Client: Which surface of the target, excinuclease ABC subunit C from Bacteroidota, does this nanobody cover?

Target: MPFYVYILRSPSLDRYYIGHTGDDLSQRLRKHNSNHKGFTGKVDDWTIVYTKMYPTKTAAYQAERQIKAWKSRKMIEQLIAGNKEI

Starting nanobody: EVQLVESGGGVVQPGRSLRLSCAASGFTFSSYTMHWVRQAPGKGLEWIGNIQTDGRTYYNPSLKSLVTISRDDSTNTLYLQMNSLRAEDTAIYYCARDNPDSGVVDDPDAFSWGKGTLVTVSS

The two are predicted to dock like this:
Amino acid sequence: MPFYVYILRSPSLDRYYIGHTGDDLSQRLRKHNSNHKGFTGKVDDWTIVYTKMYPTKTAAYQAERQIKAWKSRKMIEQLIAGNKEI
Amino acid sequence: EVQLVESGGGVVQPGRSLRLSCAASGFTFSSYTMHWVRQAPGKGLEWIGNIQTDGRTYYNPSLKSLVTISRDDSTNTLYLQMNSLRAEDTAIYYCARDNPDSGVVDDPDAFSWGKGTLVTVSS
Repeated sequence: MPFYVYILRSPSLDRYYIGHTGDDLSQRLRKHNSNHKGFTGKVDDWTIVYTKMYPTKTAAYQAERQIKAWKSRKMIEQLIAGNKEI
Repeated sequence: EVQLVESGGGVVQPGRSLRLSCAASGFTFSSYTMHWVRQAPGKGLEWIGNIQTDGRTYYNPSLKSLVTISRDDSTNTLYLQMNSLRAEDTAIYYCARDNPDSGVVDDPDAFSWGKGTLVTVSS
């Protein structure tokens, strides 16, 4: 069963969400756009801007942690643009 | 030191309007996107909306018809206009500065927060 690291962008927040999943990505995106809980759960303009497939949940989770550890919008944007690899 | 001080809260009747202010100091106010966020009793934080450096605004779709955010860069003040208030709008209202370093919504350093102002909507 494939797993993914993914990045969503919200133009409303001008921010990214980074997660991992073993679920269908379209279904996961719909949950993000319909989830009314939490600080950012009320925006509905999330779109997928990056995905990468992994054979295990652990590998996808480690990729999520790696991206978050950068603490750098610039590096996230380089990854999205294809100018950086993980 | 970044300081954000909200004011204008209090007790209001349902159906009334209220304007909140946030006085900002310790940074170049005009260079930052600013947010309003609220927390109802026993609930999590709820994003209301923001105003960007160019004046463009984005709102929580559930609140869009009820709120207006504006800024005055000459007085370093952020405003929240709320209309047609309901009992469920009772909350502590916070202003927050957007700290764009990480770009990620769940970064604990993503925002610098004010202390909040309490709005109680009660008949």

Consultant: It covers the target's strand around Arg15 and Tyr16, the loop before it, a helical patch around Phe39, and the region around Lys71. Numbering is sequential along each chain, with no antibody scheme. All structures and binding outcomes here are computed, not measured.

Client: Does N50S compromise recognition of the target?

Consultant: Yes, predicted recognition is weaker. Asn50 in CDR2 hydrogen-bonds to the backbone of target Ser12. Serine may be too short to reach, though the mutant has no reliable pose to confirm that.

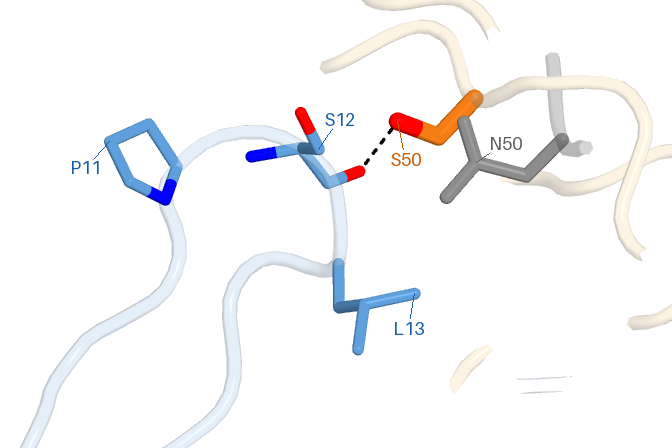
N50S beside target Pro11, Ser12 and Leu13, with the old side chain gray, the new one orange and target residues blue. These views use one predicted model apiece and draw its polar contacts as dashes; a bond that most other predictions lack is treated as absent in the text.

Client: If we make Q52R, do we lose affinity?

Consultant: No, predicted affinity rises greatly. Gln52 in CDR2 only grazes target Pro11 and Ser12, whereas arginine hydrogen-bonds to the backbone of both. Its length and multiple donors probably suit this loop's carbonyls. This becomes the best design so far, and Arg52 carries forward.

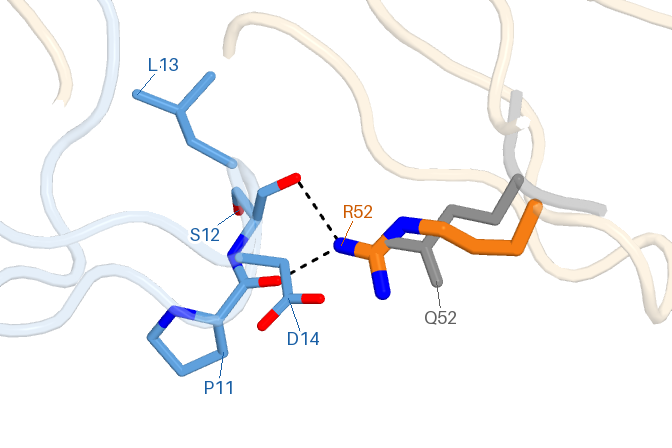
Q52R beside target Pro11 through Asp14.

Client: How would you categorise Y58K?

Consultant: Strongly affinity-reducing, by prediction. Tyr58 in CDR2 rests against target Ser12. The lysine mutant cannot be placed with confidence; a flexible, charged chain may be a poor substitute for a flat ring.

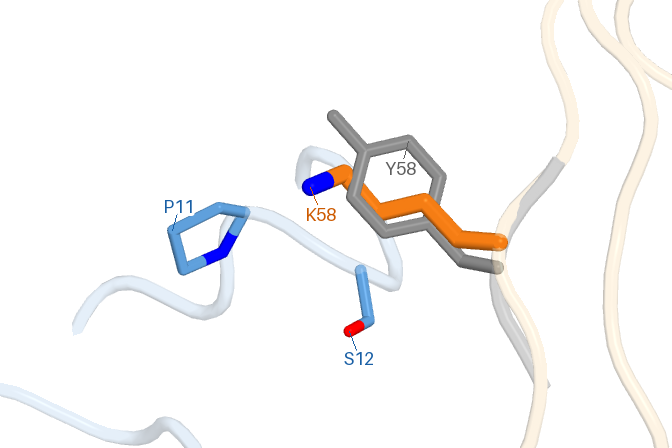
Y58K near target Pro11 and Ser12.

Client: Were the binder to carry G103Y, how would it fare?

Consultant: Likely far worse than the best design so far. Gly103 in CDR3 makes a backbone-to-backbone hydrogen bond with target Tyr16. Tyrosine keeps it, bonds to the backbone of target Lys71 and Ser72, and packs against both, plus Arg73 and Ile76. Binder Leu45 and Tyr58 gain contacts too. However, binder Asn99 and Val104 lose their bonds to target Arg15, and binder Asp106 its salt bridge to Lys68. Fitting the ring in may distort CDR3.

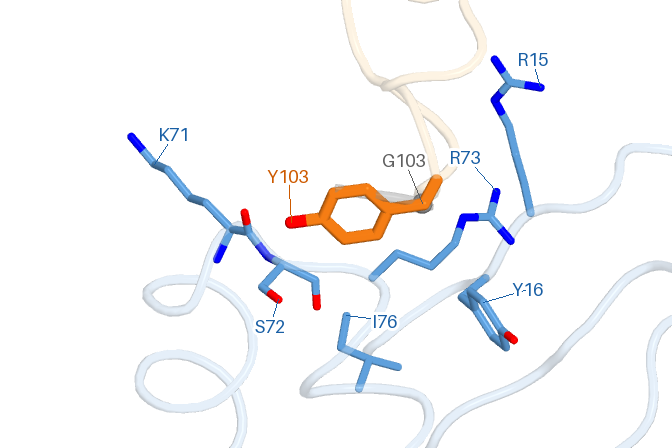
G103Y among target Arg15, Tyr16, Lys71, Ser72, Arg73 and Ile76.

Client: Is it correct that Y58V outperforms the best design so far?

Consultant: No, it is predicted to underperform badly, and its pose is uncertain. Valine probably cannot span the distance to target Ser12 as the ring does.

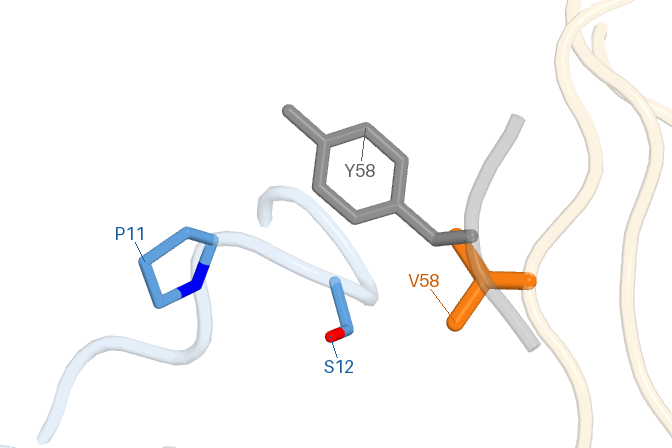
Y58V near target Pro11 and Ser12.

Client: Does A110V compromise recognition?

Consultant: Yes, severely in the model. Ala110 in CDR3 bonds through its backbone to target Arg15. Valine keeps that bond and adds packing there, but binder Val37 loses touch with target Phe39, and binder Val104 loses its bond to Arg15. The extra bulk may shift its neighbours.

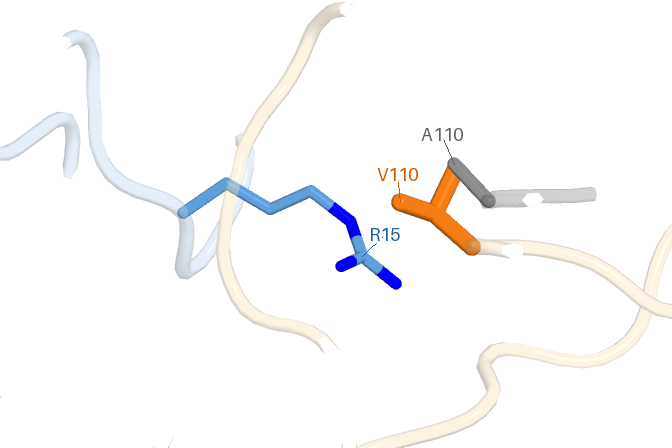
A110V beside target Arg15.

Client: Do we lose affinity with S102Q?

Consultant: No, predicted affinity is about the same, and the change is not kept. Ser102 in CDR3 lies against target Lys71 and shares a backbone bond with Arg73. Glutamine retains the Lys71 contact, while its backbone bonds to target Arg15 instead. Binder Val104 and Asp106 lose their links to target Arg15 and Lys68, so gains and losses may cancel.

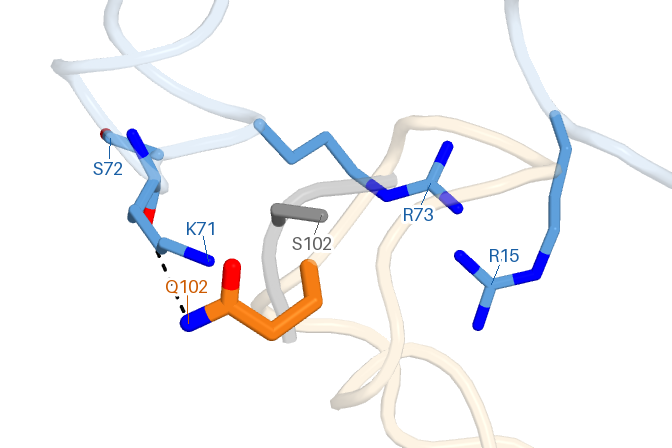
S102Q with target Arg15, Lys71, Ser72 and Arg73.

Client: Which category does G103L fall into?

Consultant: Sharply affinity-reducing, as computed. No dependable pose shows whether the backbone bond to target Tyr16 survives. As with tyrosine, a side chain here may disturb the loop's fit.

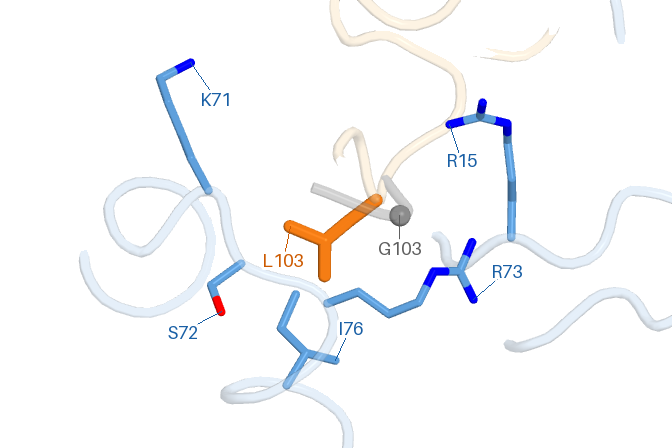
G103L with target Arg15, Lys71, Ser72, Arg73 and Ile76.

Client: How would a binder carrying D98I fare?

Consultant: Much worse than the best design so far, the model suggests. Asp98 in CDR3 forms a salt bridge with target Arg15. Isoleucine has no charge to offer, which may be why no clear binding arrangement emerges.

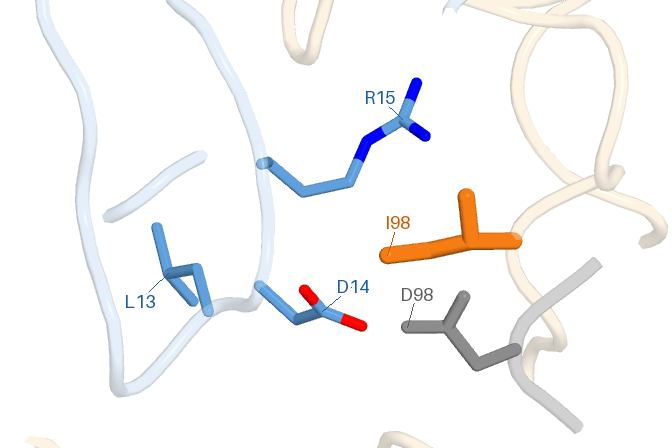
D98I near target Leu13, Asp14 and Arg15.

Client: Is it fair to say Y58T beats the best design so far?

Consultant: No, its predicted binding falls far short, and its placement is unresolved. Threonine has a hydroxyl, as tyrosine does, so the ring against target Ser12 seems to be what matters.

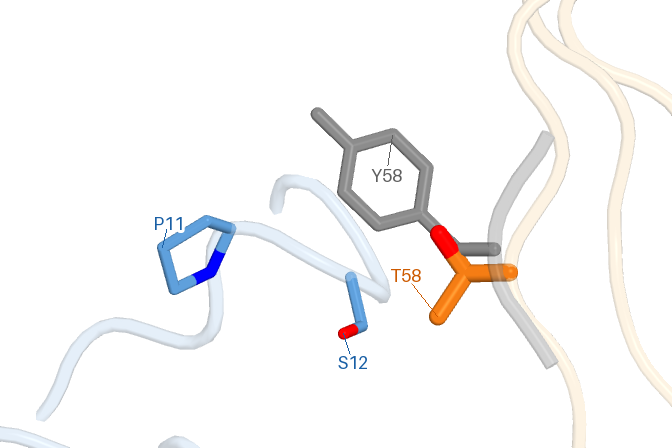
Y58T near target Pro11 and Ser12.

Client: Does F111V impair recognition?

Consultant: Yes, modelled recognition drops steeply. Phe111 in CDR3 meets target Phe39, ring against ring. Valine probably leaves a gap in that hydrophobic patch, although the mutant's geometry is too uncertain to tell.

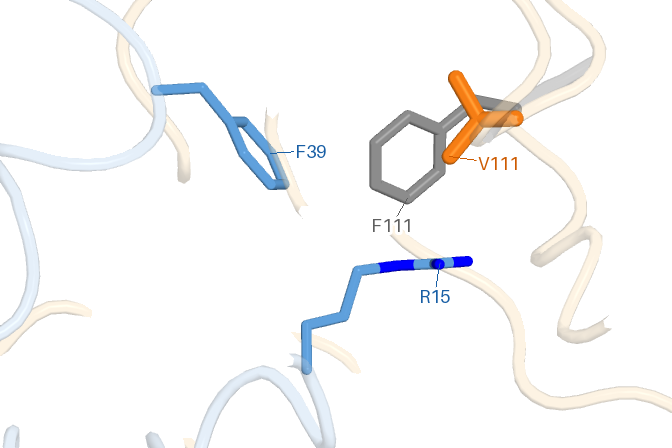
F111V beside target Arg15 and Phe39.

Client: If we make D101P, does affinity fall?

Consultant: Yes, a large fall is predicted. In the best design so far, Asp101 in CDR3 forms a salt bridge with target Arg15. Proline trades it for a backbone bond to target Arg73, while binder Arg52 and Tyr58 gain contacts with target Asp14 and Pro11. The lost charge or proline's rigidity could be responsible; the contacts don't settle which.

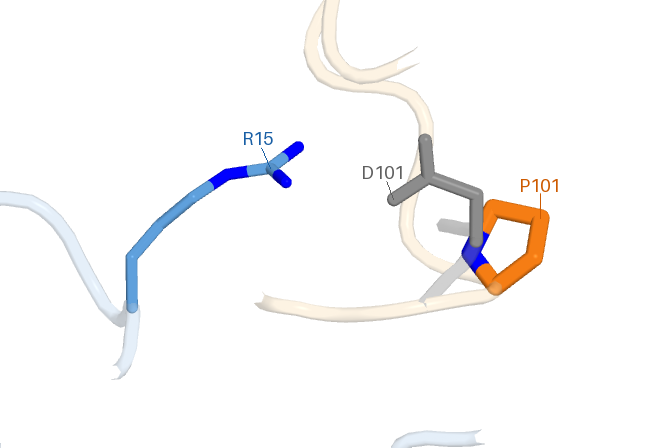
D101P beside target Arg15.

Client: How would you classify V105L?

Consultant: As affinity-reducing in the model. Val105 in CDR3 nestles against target Tyr16, Tyr17, Thr40 and Trp46. Leucine preserves the backbone bond to Tyr16 but packs only against Thr40 and Trp46, suggesting that shape matters beyond hydrophobicity.

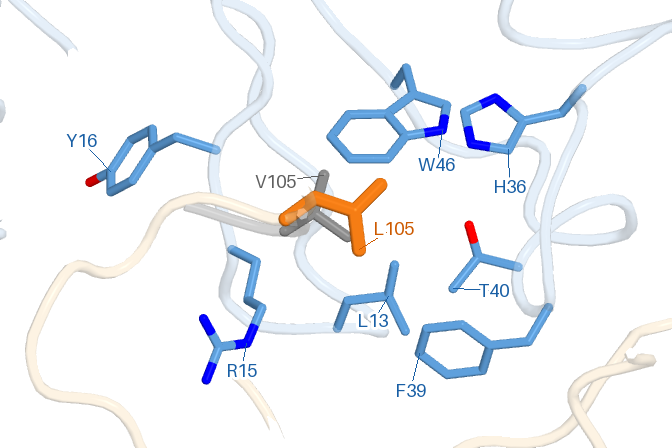
V105L among target residues including Tyr16, Phe39, Thr40 and Trp46.

Client: Were it V105W instead, how would the binder do?

Consultant: It is expected to bind worse than the best design so far. Tryptophan keeps the backbone bond and the contacts with target Thr40 and Trp46, and reaches Leu13, Arg15 and Phe39. Yet it too gives up packing against Tyr16 and Tyr17. Compact, beta-branched valine apparently fits that strand better.

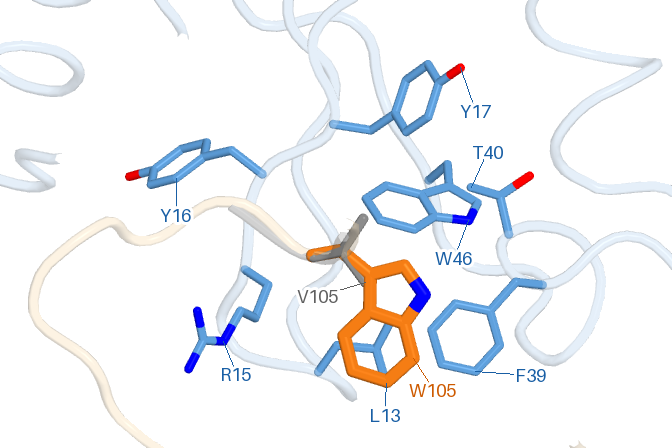
V105W among target Leu13, Arg15, Tyr16, Tyr17, Phe39, Thr40 and Trp46.

Client: Is it correct that D98W outperforms the best design so far?

Consultant: No, it is computed to trail by a wide margin, without a trustworthy pose. Like isoleucine, tryptophan removes the charge facing target Arg15, pointing again to that salt bridge.

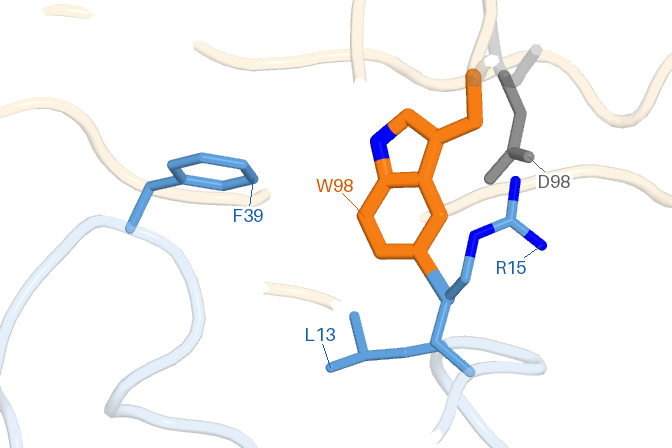
D98W near target Leu13, Arg15 and Phe39.

Client: Does G103D compromise recognition?

Consultant: Yes, predicted recognition suffers heavily, and the new contacts cannot be read reliably. Aspartate might seem suited to the target's nearby basic residues, but any attraction apparently fails to replace glycine's close fit at target Tyr16.

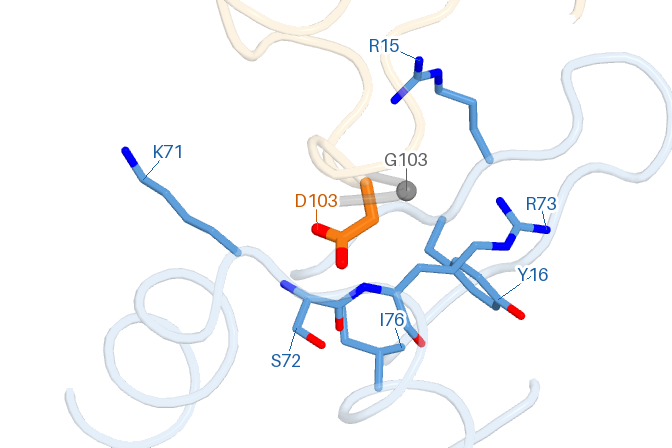
G103D among target residues including Arg15, Tyr16, Lys71 and Arg73.

Client: Would G103T cost us affinity?

Consultant: Yes, a great deal by prediction, and no convincing pose appears. Aromatic, aliphatic, acidic and small polar replacements all do poorly, so pairing with target Tyr16 probably benefits from glycine's tiny size or backbone freedom.

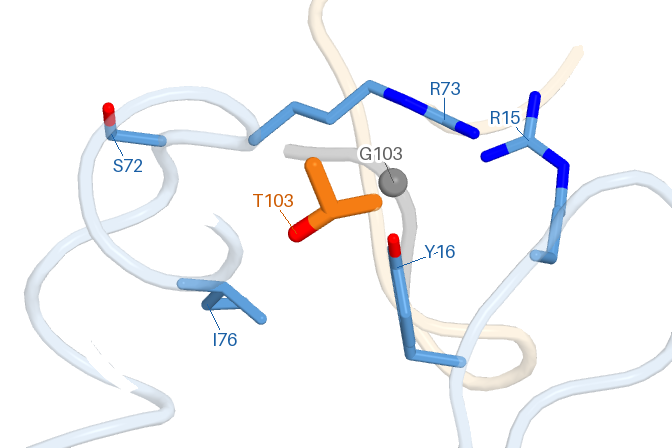
G103T with target Arg15, Tyr16, Ser72, Arg73 and Ile76.

Client: How would you categorise S102I?

Consultant: Affinity-enhancing in the model, so the change is kept. Isoleucine still touches target Lys71, and its backbone bonds to Arg15 in place of Arg73. Binder Val104 and Asp106 lose the same links as with glutamine, but now binder Asp109 gains a salt bridge to Lys71. The branched hydrophobic side chain may settle against the lysine's carbon stem and help position that pair.

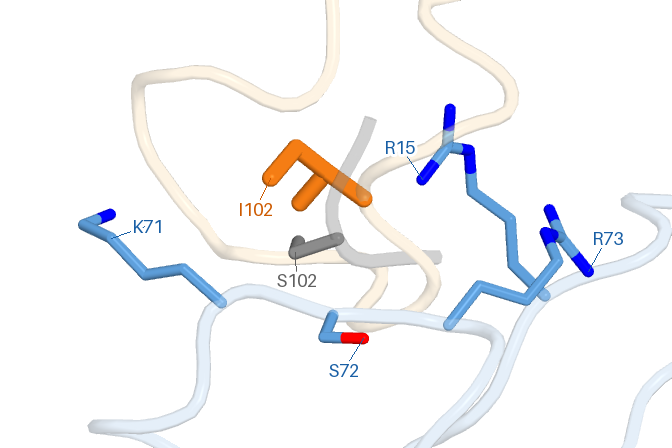
S102I with target Arg15, Lys71, Ser72 and Arg73.

Client: Which design comes out best overall?

Consultant: The one carrying Q52R and S102I. It is predicted to bind far better than the start, with a confidently modelled interface.

Final nanobody: EVQLVESGGGVVQPGRSLRLSCAASGFTFSSYTMHWVRQAPGKGLEWIGNIRTDGRTYYNPSLKSLVTISRDDSTNTLYLQMNSLRAEDTAIYYCARDNPDIGVVDDPDAFSWGKGTLVTVSS

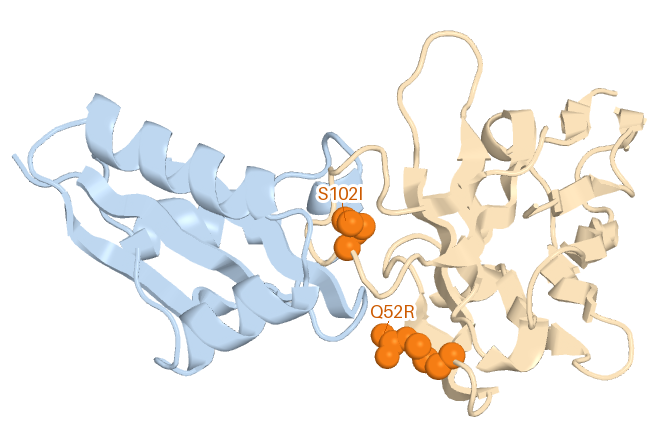
The whole final complex, with the target pale blue, the binder pale orange and the Q52R and S102I side chains as orange spheres.

Client: What does this target want from a binder?

Consultant: The predictions favor a CDR3 whose backbone pairs with target Tyr16, using glycine at 103 and valine at 105. Around target Arg15, they favor aspartate at binder positions 98 and 101 and a small alanine at 110. Target Phe39 suits an aromatic partner at 111, alongside framework Val37 and Trp47, though those two are untested. Target Lys71 suits isoleucine at 102 with acidic neighbours.

At the target's Pro11 and Ser12 loop, the predictions favor hydrogen-bond donors with enough reach, binder Asn50 and Arg52, plus the ring of Tyr58. They argue against removing those aromatic rings or acidic charges, and against adding bulk at 103, 105 or 110, even where it creates extra contacts.